Researcher: The surface covered here belongs to the YHS domain protein from an Anaerolineales bacterium. What does it look like, and what sits on it?

Modeller: It is a patch of helix faces and loops, with aromatic side chains in the middle and charged ones around them. The binder is a nanobody that reaches it mainly through its three CDR loops. Every structure and every binding effect discussed here is computed, not measured.

Researcher: These are the two starting sequences, each numbered sequentially from its first residue.
Target: MSQLNLANNLAVHGYDVVAYFDNTPKVGDPVLSVEHGGAVYYFANADNKQRFEANPAQFVPAYGGWCAYAMSEGKQFDIDPRSFKIVNGRLHLFYDGVGGRTIDFWNESEVDRIKKAEAVWQNN
Starting nanobody: QVQLQESGGGLVQPGGSLRLSCAASGDVDSIFVMGWYRQSPGKQRELVATIFFPGRTYHVYSVKGRFTISRENAKNAWYLQMNSLKPEDTGVYYCHAFIVRRPASWGQGTQVTVSS

A model of the two together, with the target as the first chain:
């Protein structure tokens, strides 16, 4: 069973996973929540909550919400919810902190990184 | 938990070299990013260098070209090679492991003193 990146069952540090597809990360409201796949998701507004409910698979983050670069190296590591990229229609999240931004490392060789991360995630 | 122990500090003259070591034990497979920090007297602790698994490194400007962070996979050990040392490099050096959703541990530190 794949392990998700959750804090007290909360996904993505409480950011609205739908909002990323409008290219604007937004903090979700705890009163607008959905439980899906063992995770709790918060939404910034009722419309986004409804969009998620209609098709959760479209909006859940890739690789369980772990850093995509770290996943490509076989590691599970937390992310900065403001560091993101939509890749092949899926939300990808990245570490952004002390020493660097893993989205930059990812972008240097994205095609190969996707292949590696997919392989690691499928073998969980 | 990850436990960290620094070693290799000492007194050295300007222009000299030292190699600091950081030994990690416990849940070492959870480590993705390691860093070296230093704290000079009367100043805040500051980042010196980081290393991301499997080997990408970053060095702050003031030490770039003089210091090198590295790791030895087989020993769960990380190093800071410090060359061309200057008096302003004097301070206590700490290693720090970045761990998912838990407070990171710091070692006790190792003193580096650069003085003629």
């Amino acid at each position: 069973m794949s392990q998700l990146n959750l804090a007290n069952n909360l996904a993505v540090h409480g950011y609205d996973v739908v909002a990323y597809f409008d290219n604007t990360p937004k903090v979700g409201d705890p009163v607008l929540s959905v439980e899906h796949g063992g995770a709790v998701y918060y939404f910034a507004n009722a419309d986004n909550k409804q969009r998620f409910e209609a098709n959760p698979a479209q909006f859940v983050p890739a690789y369980g919400g772990w850093c995509a670069y770290a996943m490509s190296e076989g590691k599970q590591f937390d992310i900065d919810p403001r560091s993101f990229k939509i890749v092949n229609g899926r939300l990808h999240l990245f570490y952004d902190g002390v020493g660097g931004r893993t989205i930059d490392f990812w972008n240097e060789s994205e095609v190969d990184r996707i292949k590696k991360a997919e392989a690691v995630w499928q073998n969980n | 938990q990850v436990q960290l122990q620094e070693s290799g500090g000492g007194l050295v003259q300007p222009g000299g070299s030292l190699r600091l070591s950081c030994a990690a034990s416990g849940d070492v497979d959870s480590i993705f990013v390691m860093g070296w920090y230093r704290q000079s007297p009367g100043k805040q602790r500051e980042l010196v260098a980081t290393i991301f698994f499997p080997g990408r490194t970053y060095h702050v400007y003031s030490v770039k070209g003089r210091f090198t962070i590295s790791r030895e996979n087989a020993k769960n050990a990380w190093y800071l090679q410090m060359n061309s040392l200057k008096p302003e490099d004097t301070g206590v050096y700490y290693c720090h492991a970045f761990i998912v959703r838990r407070p990171a541990s710091w070692g006790q530190g190792t003193q580096v003193t650069v003085s003629s």

Modeller: That nanobody is the first template. In its model, F32 in CDR1 packs against target Y69, A70, K75, F77 and T102. In CDR2, F52 lies on target Y95, G99, G100, T102 and F105, while F53 meets E73 and K75. In CDR3, F98 and V100 both touch target F77.

Researcher: Trial 1 pairs R56A in CDR2 with R101Y in CDR3. What happens?

Modeller: Predicted affinity falls a long way, so the template stays. R56 forms a salt bridge with target E108 and packs on F105; R101 forms one with D78 and hydrogen-bonds to N5. The model settles on no position for either new side chain. Both substitutions remove a positive charge that faces an acid, which probably hurts, but the pair cannot be split.

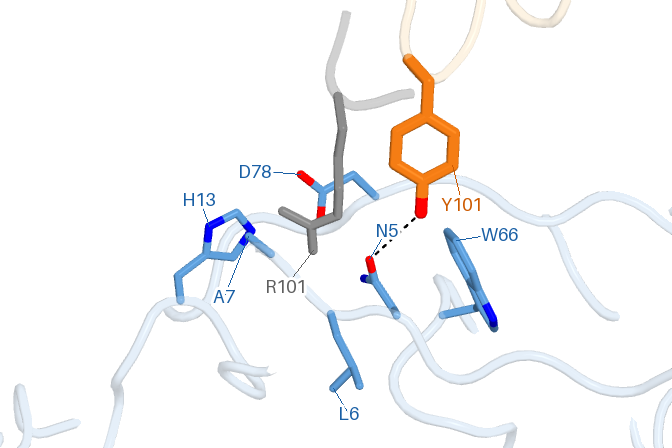
R101Y in CDR3, old side chain gray and new one orange, with target residues N5, L6, A7, H13, W66 and D78 in blue. In every panel, a dashed line is a polar contact in that particular model; the discussion ignores those that don't recur across predictions.

Researcher: Trial 2 keeps R56 and combines P54S in CDR2 with R101E. How does it fare?

Modeller: It is far inferior by the score, and the template is unchanged. P54 rests on target E73, and R101 has the D78 salt bridge. Neither replacement is placed reliably. E101 would put a negative charge near the acid D78, a likely source of repulsion, though P54S may contribute too.

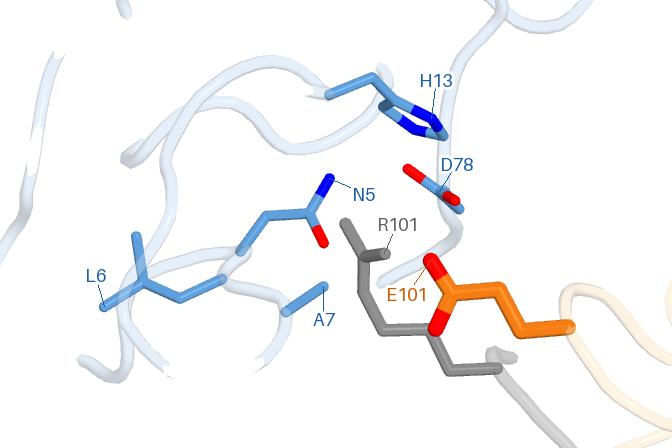
R101E in CDR3, near target residues N5, L6, A7, H13 and D78.

Researcher: Trial 3 takes D29W in CDR1 with F53M in CDR2. Does the template change?

Modeller: No; computed binding goes down, though less drastically. W29 keeps the hydrogen bond that the backbone of D29 makes to target K75. M53 gains a backbone hydrogen bond to Y69 and still packs on K75, but leaves E73. Elsewhere, R101 loses its salt bridge with D78, which may account for part of the drop.

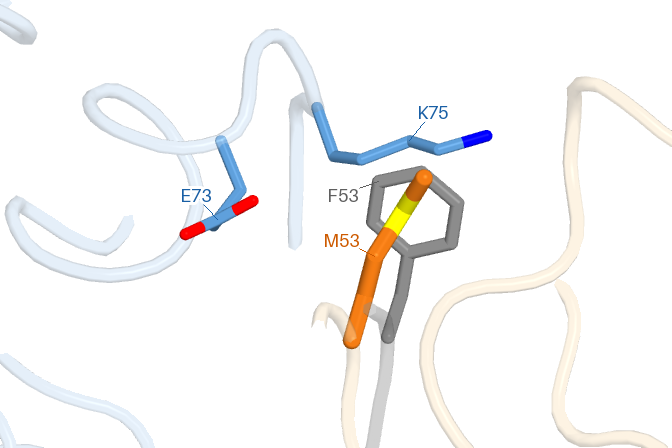
F53M in CDR2, beside target residues E73 and K75.

Researcher: Trial 4 joins T50N, at the edge of CDR2, to R101F. What is the prediction?

Modeller: Strongly deleterious, so the template holds. T50 packs on target V98 and G99, and R101 has its contacts with N5, L6, A7 and D78. The new side chains have no dependable placement. Phenylalanine cannot replace the arginine's charge opposite D78, which fits the result without excluding a cost from T50N.

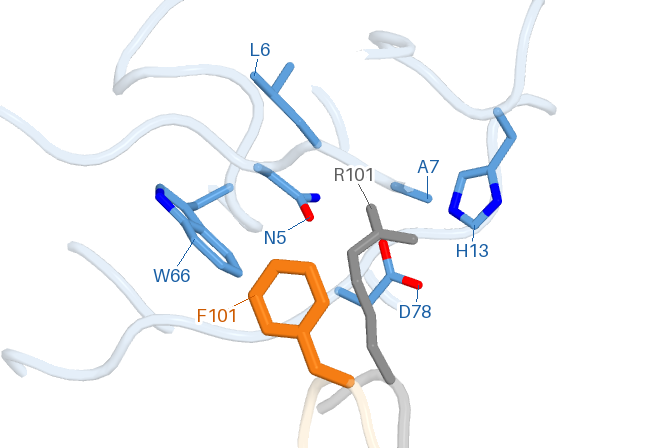
R101F in CDR3, laid onto the earlier design's pose, with target residues N5, L6, A7, H13, W66 and D78.

Researcher: Trial 5 returns to P54S, now with S30N in CDR1. Where does it land?

Modeller: Predicted affinity decreases plainly, and the template remains. S30 has no steady contact with the target, while P54 packs on E73. Because neither new residue is modelled with certainty, the contacts do not explain the loss.

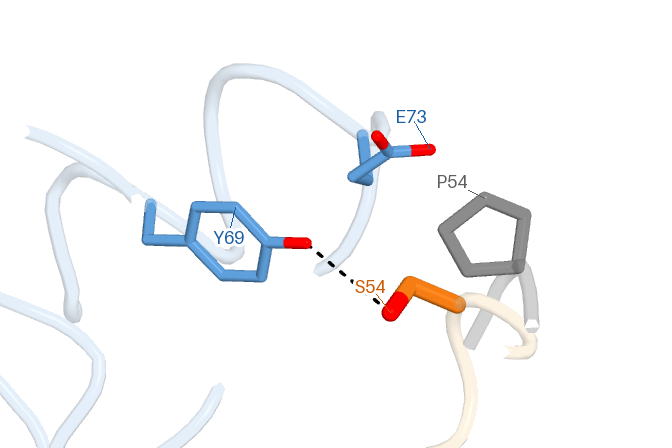
P54S in CDR2, near target residues Y69 and E73.

Researcher: Trial 6 changes two CDR2 positions, R56I and Y58S. What do the predictions say?

Modeller: Computed binding goes down sharply; the template stays put. R56 bridges to target E108, and Y58 packs on G99. The new contacts are unresolved. Isoleucine has no charge to offer E108, and serine is much smaller than tyrosine, so either change could be costly.

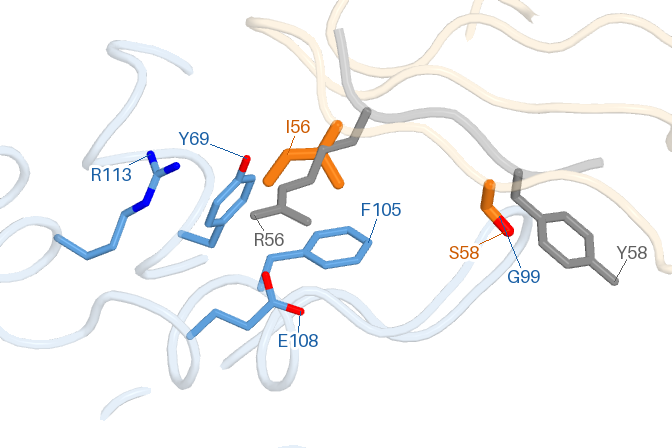
R56I and Y58S in CDR2, with target residues Y69, G99, F105, E108 and R113.

Researcher: Trial 7 is a single substitution in CDR1, F32I. What does it do?

Modeller: It is predicted to be beneficial, and the I32 design becomes the template. I32 packs on target F77 and Y95, giving up Y69, A70, K75 and T102. The whole pose shifts: F53 now reaches Y69, A70, E73 and F77, V33 meets V98, and F52 adds F77. The smaller side chain may let its neighbours settle closer, though other contacts are lost, including D29's backbone bond to K75.

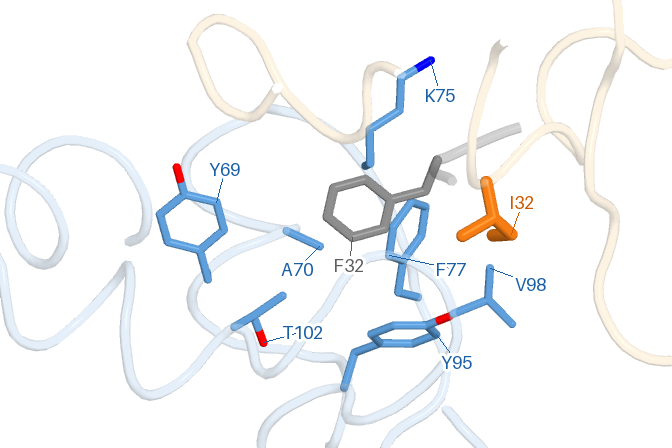
F32I in CDR1, with target residues Y69, A70, K75, F77, Y95, V98 and T102.

Researcher: On that template, trial 8 makes F52L and F53T together in CDR2. What follows?

Modeller: Predicted affinity falls heavily, so I32 alone is carried on. L52 keeps target F77 and F105 but loses Y95, G99, G100 and T102. T53 only grazes Y69, where F53 covers four residues. Losing two aromatic rings from an aromatic patch is a plausible cause, with the shares unknown.

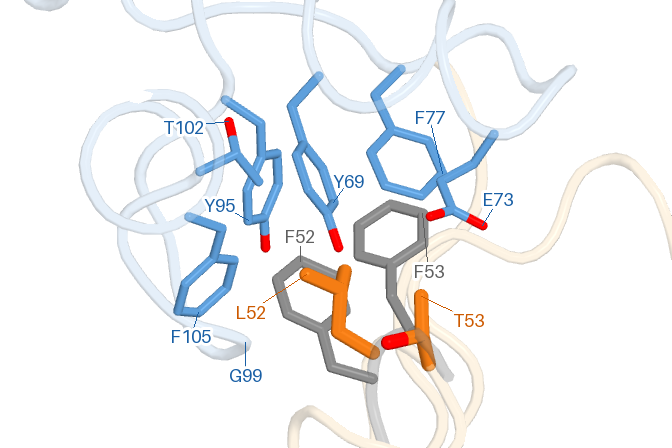
F52L and F53T in CDR2, around target residues Y69, E73, F77, Y95, G99, T102 and F105.

Researcher: Trial 9 tests V100N alone in CDR3. Is it an improvement?

Modeller: It is inferior by the score, and the template does not move. V100 has no steady contact in this pose, whereas the N100 side chain hydrogen-bonds to the backbone of target Q76 and D78. R101 also regains a hydrogen bond to N5. These added contacts do not explain the decline.

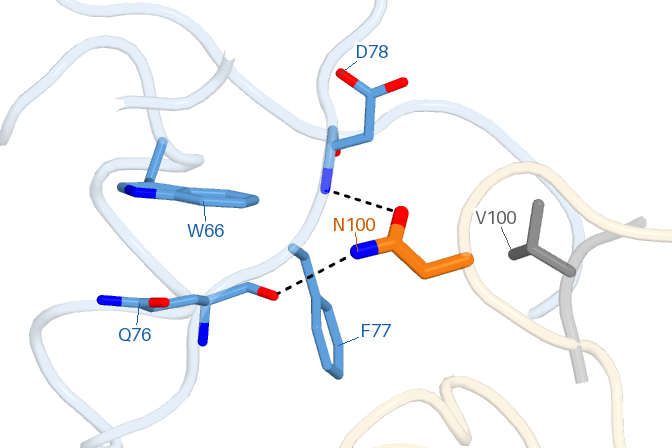
V100N in CDR3, near target residues W66, Q76, F77 and D78.

Researcher: Trial 10 puts F53M and R56V into CDR2. What is the outcome?

Modeller: A large predicted loss; the template is kept. F53 covers target Y69, A70, E73 and F77, and R56 pairs with E108. No firm position emerges for M53 or V56. Valine cannot keep the charge pairing, and methionine lacks the aromatic ring, so both may matter.

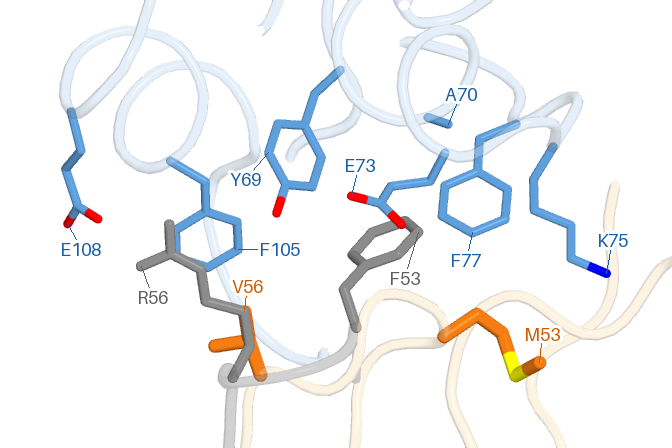
F53M and R56V in CDR2, with target residues Y69, A70, E73, K75, F77, F105 and E108.

Researcher: Trial 11 brings back V100N, this time with P54D in CDR2. What now?

Modeller: Predicted affinity rises, and both substitutions enter the template. P54 has only a slight touch on target E73; D54 hydrogen-bonds to Y69 and packs on Y69 and E73. N100 packs on F77 and bonds to the backbone of D78. V100N alone scores worse on this same background, so the gain depends on P54D, plausibly through its polar link to Y69. P54D by itself is untested.

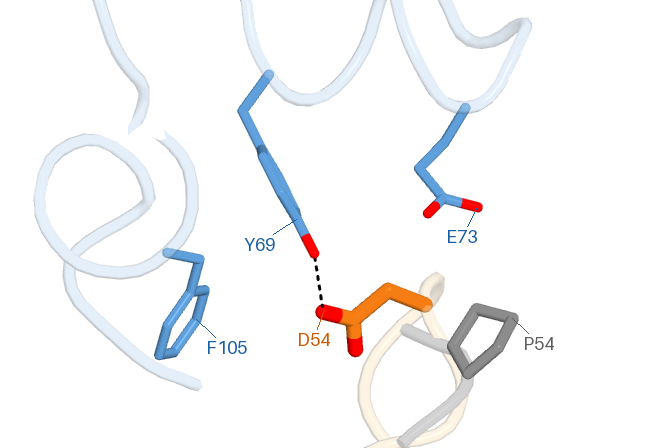
P54D in CDR2, near target residues Y69, E73 and F105.

Researcher: Trial 12 combines F52L with D54H, both in CDR2. How does that compare?

Modeller: Far worse by the score, so D54 and F52 stay. L52 holds on to target G99 and F105 but leaves Y95 and T102. H54 packs on Y69 and F105, without the hydrogen bond to Y69 or the contact with E73. The lost polar link may contribute, but this pair does not isolate it.

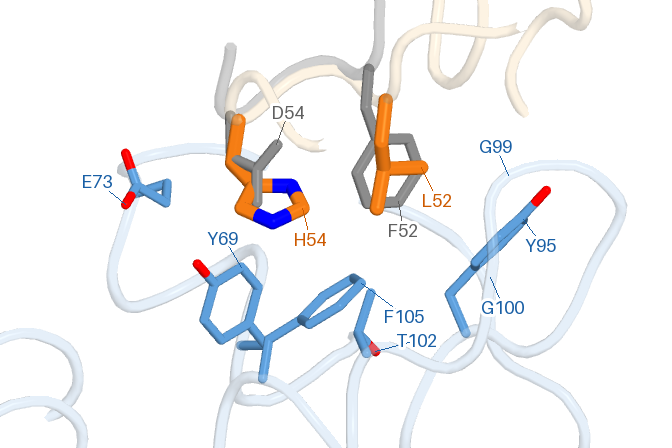
F52L and D54H in CDR2, with target residues Y69, E73, Y95, G99, G100, T102 and F105.

Researcher: Trial 13 pairs I31F in CDR1 with D54E. Any effect?

Modeller: It is predicted to be neutral, and the template is retained. Residue 31 merely brushes target F77 before and after. E54 preserves the hydrogen bond to Y69 and the packing on Y69 and E73, consistent with one acid standing in for another.

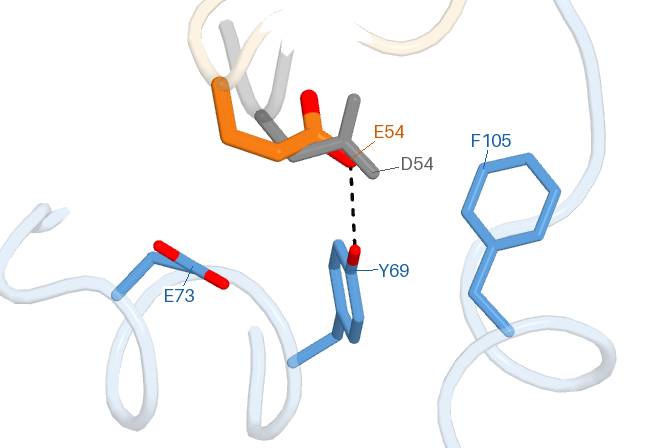
D54E in CDR2, beside target residues Y69, E73 and F105.

Researcher: Trial 14 sets D29E in CDR1 alongside F53I in CDR2. What is the result?

Modeller: Computed binding drops steeply, leaving the template as it is. E29 maintains the salt bridge that D29 has with target K75. I53 still packs on E73 and F77 and adds K75, but loses Y69, A70 and T102. With the charge pair intact, the missing aromatic ring looks the likelier problem.

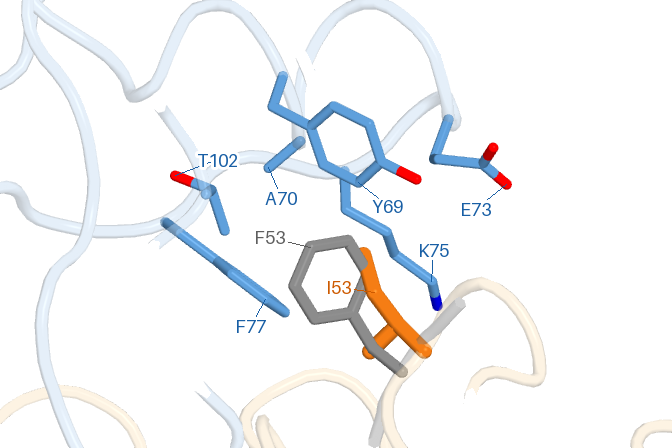
F53I in CDR2, with target residues Y69, A70, E73, K75, F77 and T102.

Researcher: Trial 15 isolates the CDR2 arginine with R56Y. What does it show?

Modeller: The substitution is strongly deleterious by prediction, so R56 remains in the template. Y56 still packs on target F105, but the salt bridge with E108 is gone. Since nothing else is substituted, losing the positive charge is the natural inference.

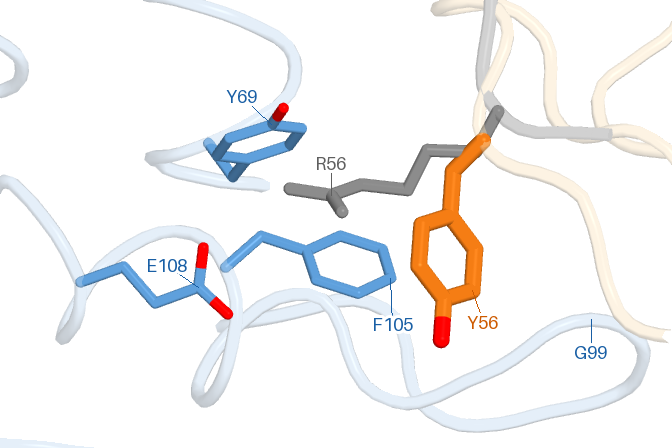
R56Y in CDR2, near target residues Y69, G99, F105 and E108.

Researcher: Trial 16 is F52Q, also on its own. What changes?

Modeller: Predicted affinity decreases greatly, and the template keeps F52. That phenylalanine packs on target Y95, G99, T102 and F105. Q52 touches only G99, with a side-chain hydrogen bond to its backbone. One polar bond probably does not repay the lost hydrophobic packing.

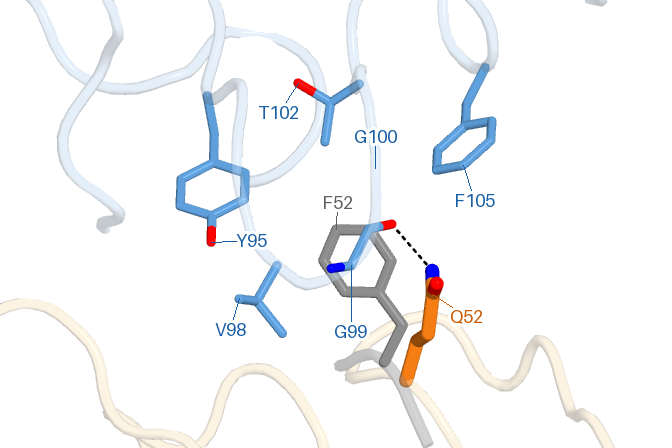
F52Q in CDR2, with target residues Y95, V98, G99, G100, T102 and F105.

Researcher: Trial 17 tries F52L again, now with F98T in CDR3. Where does it end up?

Modeller: It is superior by the score, and both substitutions join the template. L52 retains target G99 and F105 but not Y95 or T102, and T98 makes only light contact with Y95 and V98. V33 gains G99, while D29 loses its salt bridge with K75. The contacts do not clearly explain the gain, and neither substitution can claim it alone.

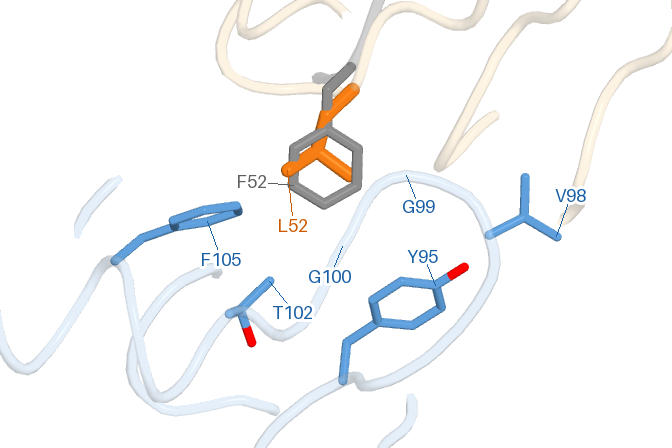
F52L in CDR2, around target residues Y95, V98, G99, G100, T102 and F105.

Researcher: So which design finishes best?

Modeller: This last template, carrying F32I, F52L, P54D, F98T and V100N. It is predicted to bind far better than the starting nanobody.
Final nanobody: QVQLQESGGGLVQPGGSLRLSCAASGDVDSIIVMGWYRQSPGKQRELVATILFDGRTYHVYSVKGRFTISRENAKNAWYLQMNSLKPEDTGVYYCHATINRRPASWGQGTQVTVSS

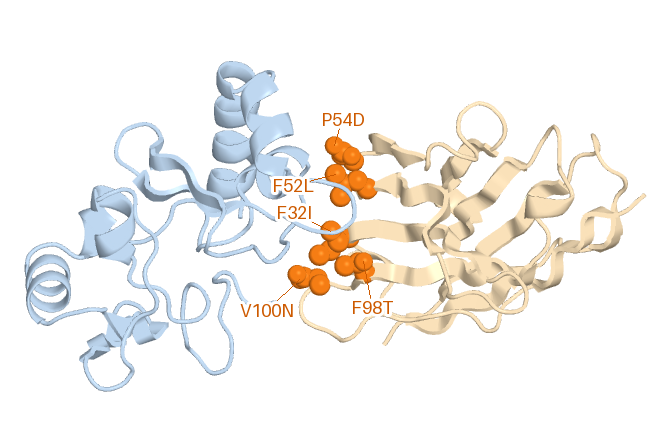
The whole final complex, target pale blue and binder pale orange, with the side chains that differ from the start as orange spheres.

Researcher: What does this target want from a binder?

Modeller: The predictions favor positive charge at two places. R56 faces target E108, and its lone replacement by tyrosine is very costly. R101 faces D78; tyrosine, glutamate and phenylalanine all accompany large losses there, though always beside another substitution.

Position 53 favors phenylalanine, spread over Y69, A70, E73, F77 and T102. Methionine, threonine and isoleucine all appear in losing trials, again never alone. Position 52 wants a hydrophobic side chain over G99 and F105: glutamine fails by itself, while leucine loses in two pairings and gains beside F98T, so its value depends on its surroundings. At position 32, isoleucine is preferred to phenylalanine in the one direct comparison.

Position 54 suits an acid that hydrogen-bonds to Y69. Aspartate and glutamate score alike, while serine and histidine sit in losing pairs. N100 helps only alongside D54, so it is best judged in that context.

The things to avoid are uncharged side chains at 56, loss of the arginine at 101, and a polar residue at 52. An added hydrogen bond is also no guarantee of a better prediction, as V100N and F52Q both show.